A hydrophobic surface bordered by charged and polar groups poses a double problem for a binder, which has to bury the greasy side chains without stranding the polar ones away from water. The site on the outer-membrane lipoprotein carrier protein was of this kind, with leucines, isoleucines and aromatic rings on its strands, and aspartates, glutamines and serines nearby.

Target sequence: MPKFQNSAYIAVMLISLFGFDLSIKATNDTFNINDYLNGINTLKAGFKQTIFSSSNEAIDYSEGLIWLKKPEQILWEFQRPNIKKIILNGENLSIYDANLNQLLIVPYTDQYQSSLASILINNNNLEAFYEIHSKINDGEFYTVTLFQKKNDSLFTKIEITISEMLIHKLKLWDSSGQSISIVLDNVKMNISLLDSSFKFIPPKGVDIFDQRK

Starting 65-residue minibinder: MKILKKVSKFLSKKEKKLFKELEKQEEKYLKKMKESGNDSEKEIEKVELEFFEMFLYLRIFLPPN

Modelled complex:
């Protein structure tokens, strides 16, 4: 009876370990977010953004268009309820607020290790600041989760959802427990975008606060 | 500028410098509103929220210390 009993236990043990290990390995090892992001040179999408309090209550809503062109060009065009533009042009970050009739210009240095721009552009710095986990959910989408390694980045947790090889959603948590949800639609990747799309000429009479000097 | 003051104690060193510049802009804007007579409590709260939102968007794009 020892041989039969040992064989049955070994078979059951191997099936259990095999099934568990295969599920974990297939989920964790098959997708690389850095390779995915490195394959995106341009992006244009509609967005809907919601800011949540630490108690998970919606406190702000915005929608509009996002434009991205490597290297380091982003236009975040808020259209509703308020008109705003956030422009990154590789040297400067500009924020235009139409309601305030103001333009703020800030230098954008190469210290962007943990910013949203660094994540979207991916200059191979993510693993320096985040522990990265990927999994496939129901065979339909990837969830990529980034956990802060040290208490020196703005976001403690970032979740990226990729459906049909397109970025669908980003969710970002800060250290206070507030979160930002960004849902993308009409995503177009690697289309031709002009550099002039990322230039902003303020309307005449805009109050300009230039912090570059 | 009550909203910006409430968040100032949770800021990094770089964030505090930028926050101070935003406070200067807010004060200048509110002063213009008072001089033009458009300084109801409701209008002041709207402006304070707009500047707070501007700061939040800056935090999204700027790294901490």
């Amino acid at each position: 009876m020892p041989k039969f009993q040992n064989s049955a236990y070994i078979a059951v043990m191997l099936i259990s370990l095999f099934g568990f290990d295969l599920s974990i390995k297939a989920t964790n090892d098959t997708f690389n977010i850095n390779d995915y992001l490195n394959g995106i040179n341009t992006l244009k999408a509609g967005f809907k953004q919601t800011i949540f309090s630490s108690s998970n209550e919606a406190i702000d809503y915005s929608e509009g268009l996002i434009w991205l062109k490597k290297p380091e060009q982003i236009l975040w065009e808020f259209q509703r309820p308020n008109i705003k533009k956030i422009i990154l042009n590789g040297e400067n970050l500009s924020i235009y607020d139409a309601n305030l009739n103001q333009l703020l210009i800030v230098p954008y240095t190469d210290q962007y290790q943990s910013s949203l721009a660094s994540i979207l552009i991916n200059n191979n710095n993510l693993e320096a600041f985040y522990e990265i986990h990927s999994k496939i959910n129901d065979g339909e989408f990837y969830t990529v989760t980034l956990f802060q390694k040290k208490n020196d980045s703005l976001f403690t947790k970032i979740e990226i959802t990729i459906s049909e090889m397109l970025i669908h959603k980003l969710k970002l948590w800060d250290s206070s427990g507030q979160s930002i949800s960004i849902v993308l639609d009409n995503v177009k990747m690697n289309i031709s975008l002009l550099d002039s799309s990322f230039k902003f000429i303020p309307p005449k009479g805009v109050d300009i606060f230039d912090q570059r000097k | 500028m009550k909203i910006l003051k409430k968040v100032s104690k949770f800021l990094s060193k770089k964030e505090k410098k930028l926050f101070k510049e935003l406070e200067k802009q807010e004060e200048k804007y509110l002063k213009k509103m008072k001089e033009s007579g458009n300084d109801s409590e409701k209008e002041i709260e709207k402006v304070e929220l707009e500047f707070f939102e501007m700061f939040l968007y800056l935090r999204i794009f700027l790294p901490p210390n």

All structures and binding changes described here were computed, and none was measured. The binder initially met the target mostly through its third helix and the tail beyond it. Each candidate was made from, and compared with, the best design so far, called the parent sequence.

The first candidate carried E50->D, and its predicted binding was about preserved. The shorter acid, in the binder's third helix, kept the salt bridge to target K84 and the packing on L100, and still lay near the like charge of D97. It lost a hydrogen bond to target N99, which apparently mattered little here. The parent sequence stayed.

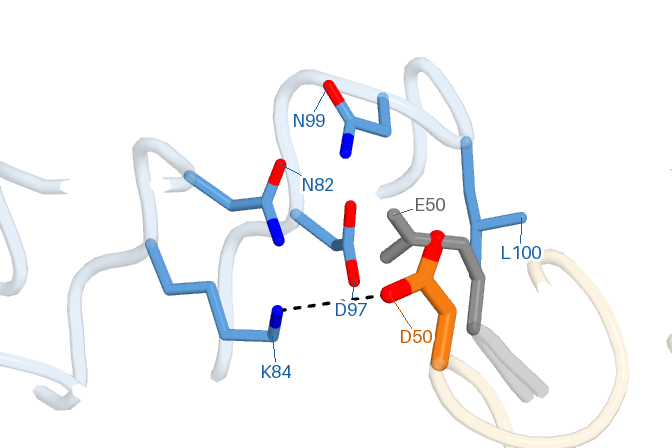
E50->D near target K84, D97, N99 and L100, with the old side chain gray, the new one orange and target residues blue. The close-ups each come from a single predicted structure, whose polar contacts are dashed; a bond that most other predictions lack is treated as absent in the text.

With Y29->N/E53->R, the modelled interaction was undermined. Binder Y29, in the second helix, had rested on target L100, while E53 had paired with target K84 close to D60. Arginine might suit the aspartate but repel the lysine, and asparagine offers little hydrophobic surface. No reliable pose emerged to test either idea, and the pair was dropped.

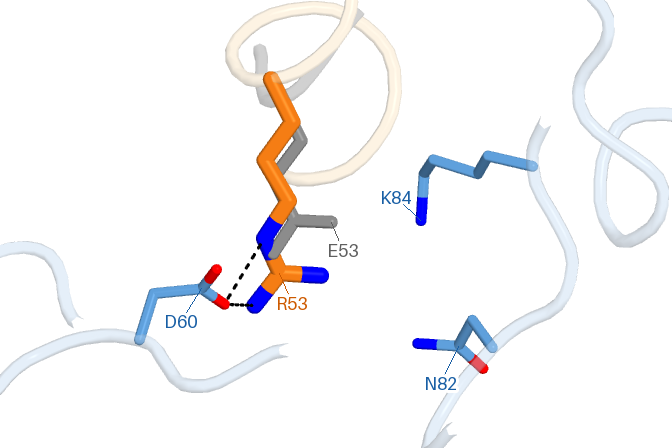
E53->R with target D60, N82 and K84.

L18->F/L56->M/F61->N left the predicted hold looser, and was also set aside. Binder L18 had only grazed target V106, and L56 had lain against target I51, but F61 had filled a pocket of target I74, W76, I86, L93 and A117. A small amide seems a poor replacement there, although three substitutions and an uncertain pose left the cause open.

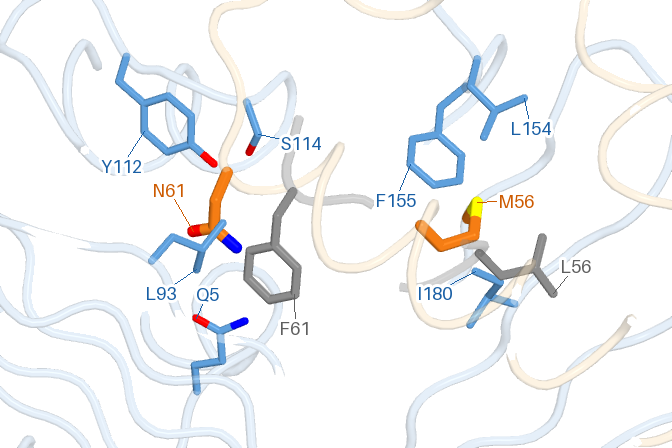
F61->N and L56->M with target residues including L93, Y112, F155 and I180.

P63->V yielded a binder expected to grip far more firmly. Proline, just beyond the third helix, had touched target Q111, whereas valine packed on the hydrophobic L154. Binder F61 also reached target L88, and binder L62 reached Y112, though a few other contacts lapsed. Removing the proline ring plausibly freed the tail to settle better. This became the parent sequence.

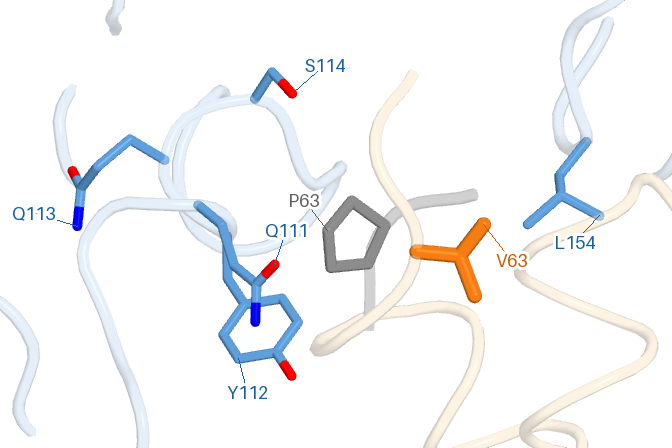
P63->V with target Q111, Y112, S114 and L154.

F52->Y/P64->S made a stronger binder in the prediction. Third-helix F52 had leaned on target Q178, and tyrosine hydrogen-bonded to it. In the tail, P64 had scarcely met the target's Q111, S114 and S115 loop, while serine hydrogen-bonded to S114. Each substitution gave a hydroxyl to a polar neighbour, so either could have helped. Both were carried forward.

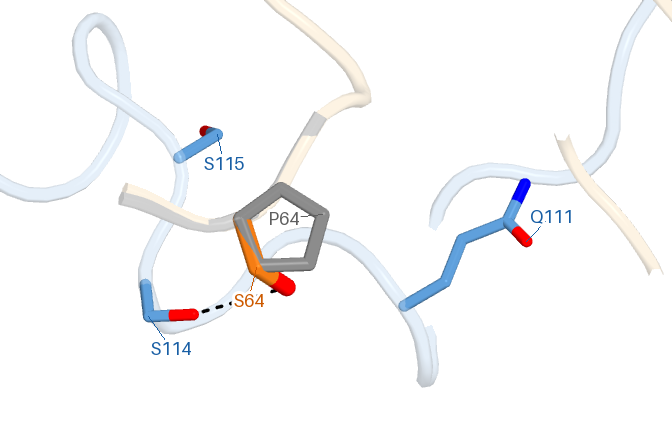
P64->S with target Q111, S114 and S115.

In candidate L22->I/E53->H/F61->Y, predicted binding was greatly diminished. Binder I22 drew back from target L104, and H53 traded the salt bridge with target K84 for a hydrogen bond to D60. Binder Y61 hydrogen-bonded to target Q49 but left I74, L93 and A117. The new polar bonds may not have repaid the lost packing and charge pairing. The parent sequence was retained.

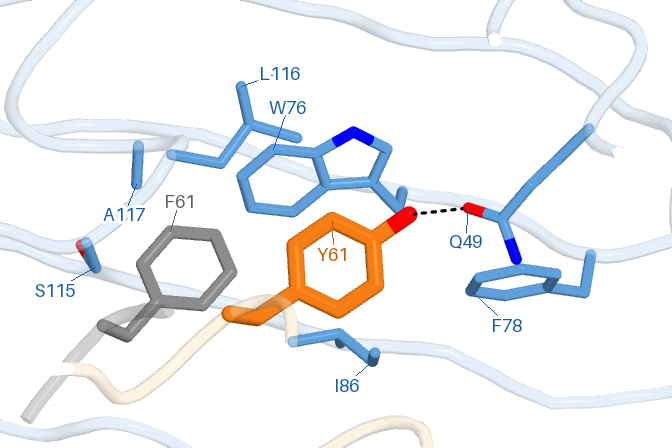
F61->Y with target Q49, W76, F78 and I86.

Owing to E50->S/L62->A, the computed interaction was severely undermined, and neither was kept. Binder S50 lost the hydrogen bond to target N99. Binder L62, ending the third helix, had spanned target L93, V106, Y108 and Y112, of which alanine reached only L93, probably leaving a hydrophobic gap. The pose shifted, and the first helix lost the contacts of its V7 and F10 with the target's D152 to L154 loop.

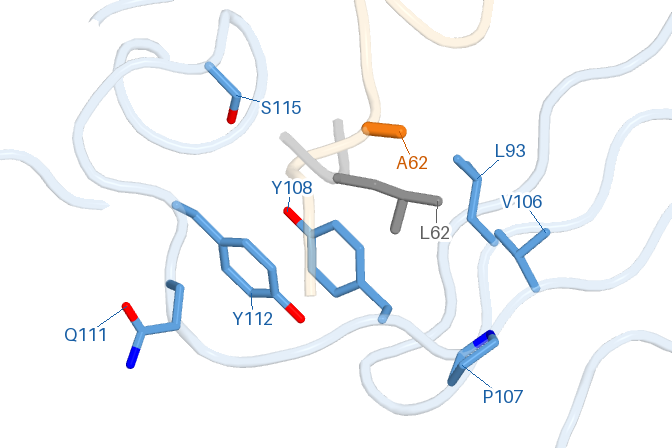
L62->A with target L93, V106, Y108 and Y112.

E53->F/M54->Q/F61->M left the modelled hold much looser and was discarded. Binder F53 could not pair with target K84, and the polar Q54 kept target I95 but lost L104. Binder M61 still occupied much of the pocket, though a flexible chain may fill it less well than a ring. The same first-helix contacts disappeared, and no single substitution could be blamed.

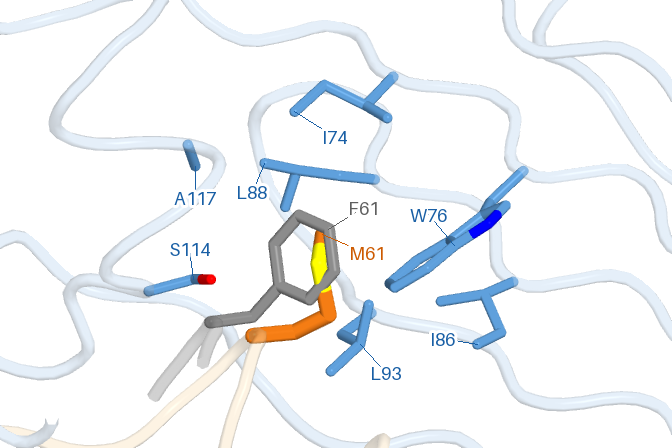
F61->M with target I74, W76, I86, L88 and L93.

E21->V/F51->Y gave a binder predicted to grip much less firmly. Second-helix V21 packed on target Q211, which glutamate had only brushed. Binder Y51 stayed on target L100 and added a hydrogen bond to Q102. These local gains did not explain the result, though the first helix again lost contacts with the target loop. The candidate was not adopted.

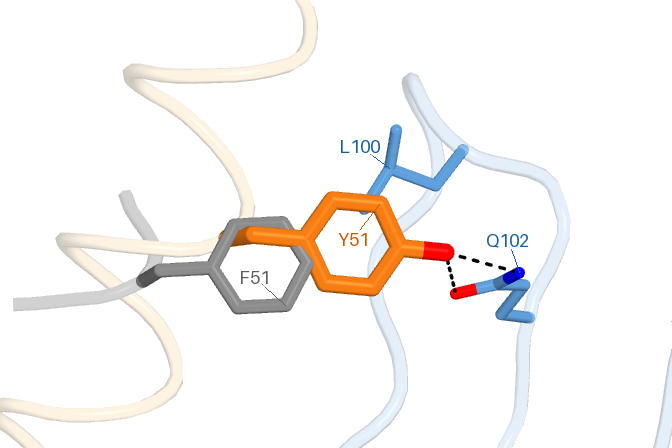
F51->Y with target L100 and Q102.

L49->F produced what was computed to be a far weaker binder, so the parent sequence stood. Both side chains lay against target D60 from the third helix, and neither could complement its charge. The main losses were once more at binder V7 and F10, with no evident link to the substitution.

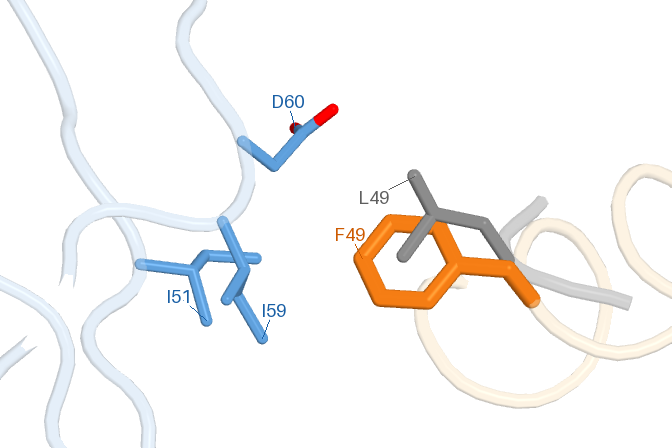
L49->F with target I51, I59 and D60.

For L18->Q/Y57->W/F61->Y, expected binding was sharply diminished. Binder Q18 exchanged packing on target V106 and Q211 for a hydrogen bond to Y112. Binder W57 kept the tyrosine's contacts and added target I182, while Y61 hydrogen-bonded to W76 and lost I86. Polar groups in this hydrophobic region may have been costly, and the first-helix contacts lapsed here too. None was retained.

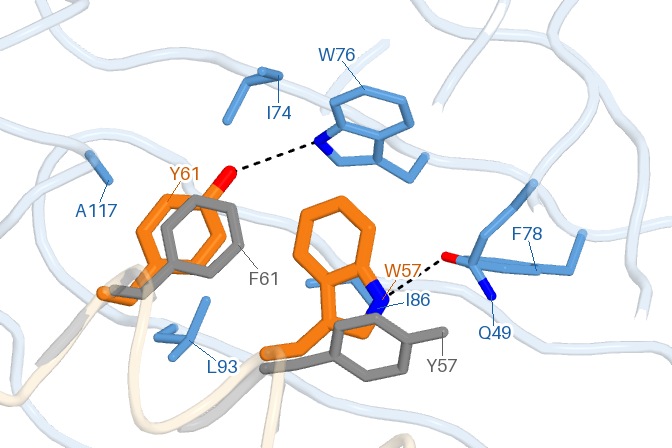
F61->Y and Y57->W with target Q49, I74, W76, F78 and I86.

Through K14->E/F51->Y/R59->M, the predicted interaction was reinforced. Binder position 14 remained marginal beside target Q111, and Y51 again hydrogen-bonded to Q102. Binder M59 gave up arginine's salt bridge to target D174 but kept its packing on L154 and F155, where an uncharged chain may be easier to bury. Elsewhere, binder K9 paired with target D152, and binder N65 bonded to Q148. Credit could not be divided, particularly as Y51 had also appeared in a poor candidate. All three entered the parent sequence.

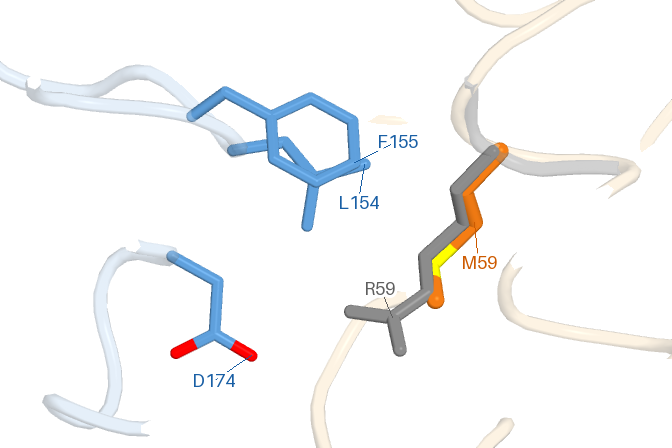
R59->M with target L154, F155 and D174.

L49->F, made on this new parent sequence, left the modelled hold about as it was, and was not adopted. The ring again lay on target D60, but this time the first helix kept its contacts. The earlier penalty therefore seemed to depend on the surrounding sequence or pose, rather than on the ring alone.

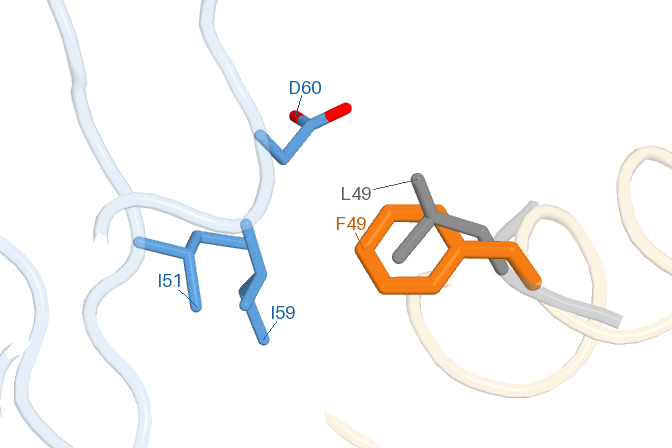
L49->F in the new background, with target I51, I59 and D60.

V47->T/L49->I/E50->I yielded a binder with a much weaker predicted grip. Binder T47 lost valine's contact with target L100, while I49 stayed on D60. Binder I50 escaped the like charge of target D97 but could not hydrogen-bond to N99, and the bonds of binder K9 and N65 lapsed too. Since aspartate had earlier shed the N99 bond harmlessly, that loss alone was an unlikely cause. The parent sequence was unchanged.

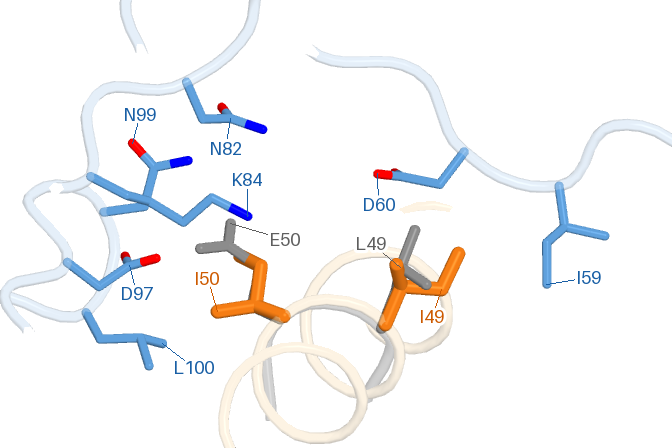
E50->I and L49->I with target D60, K84, D97, N99 and L100.

F10->N left a weaker binder by the computation, and was rejected. The first-helix ring had covered target D152, S153 and L154, whereas asparagine only hydrogen-bonded to the D152 backbone. The salt bridge from binder K9 also went. This single substitution suggested that broad packing on the loop was worth more than a polar bond.

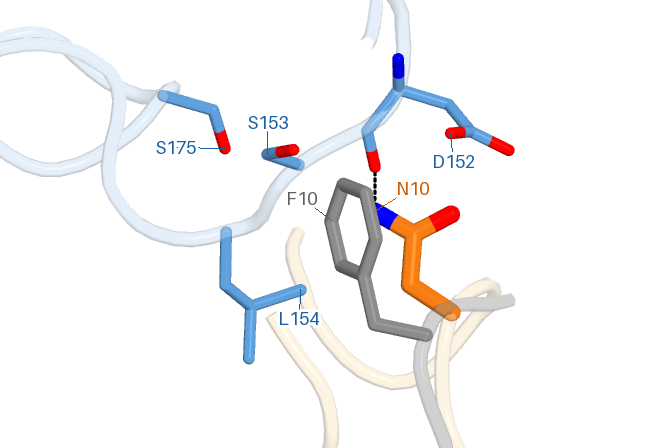
F10->N with target D152, S153 and L154.

With I3->L, predicted binding was essentially preserved. Neither side chain at this first-helix position made lasting contact with the target, so the interface had little to respond to. The parent sequence was kept.

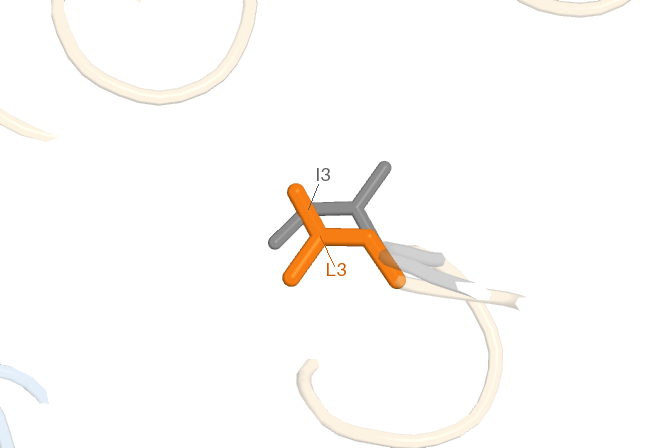
I3->L, with no target residue close enough to be drawn.

The best design overall carried K14->E/F51->Y/F52->Y/R59->M/P63->V/P64->S. It had a confidently modelled interface and was predicted to bind far better than the start.

Final sequence: MKILKKVSKFLSKEEKKLFKELEKQEEKYLKKMKESGNDSEKEIEKVELEYYEMFLYLMIFLVSN

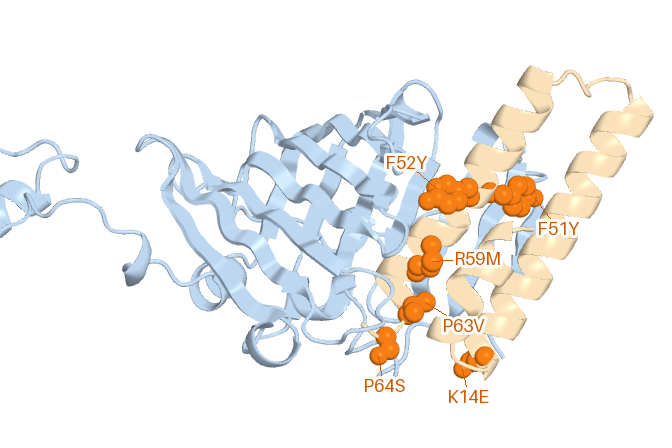
The final complex, with the target pale blue, the binder pale orange and side chains that differ from the start as orange spheres.

The predictions favored a hydrophobic centre on the binder's third helix: F61 in the pocket around target W76, I86 and L93, L62 against Y108 and Y112, M54 and L58 on I95 and L104, and Y57 on F78. They also favored covering target L154 with binder V7, F10, M59 and V63, and the evidence was clearest for valine over proline at 63 and phenylalanine over asparagine at 10. At the polar rim, the best design placed binder Y51, Y52 and S64 hydroxyls at target Q102, Q178 and S114, and paired binder E53 and K9 with target K84 and D152. Binder position 50 tolerated either acid.

The predictions argued against trading hydrophobic packing for hydrogen bonds, or loosening the first helix from the target loop. Replacing binder F61 or E53, or shrinking L62, also looked unwise, although those substitutions were only ever tested alongside others.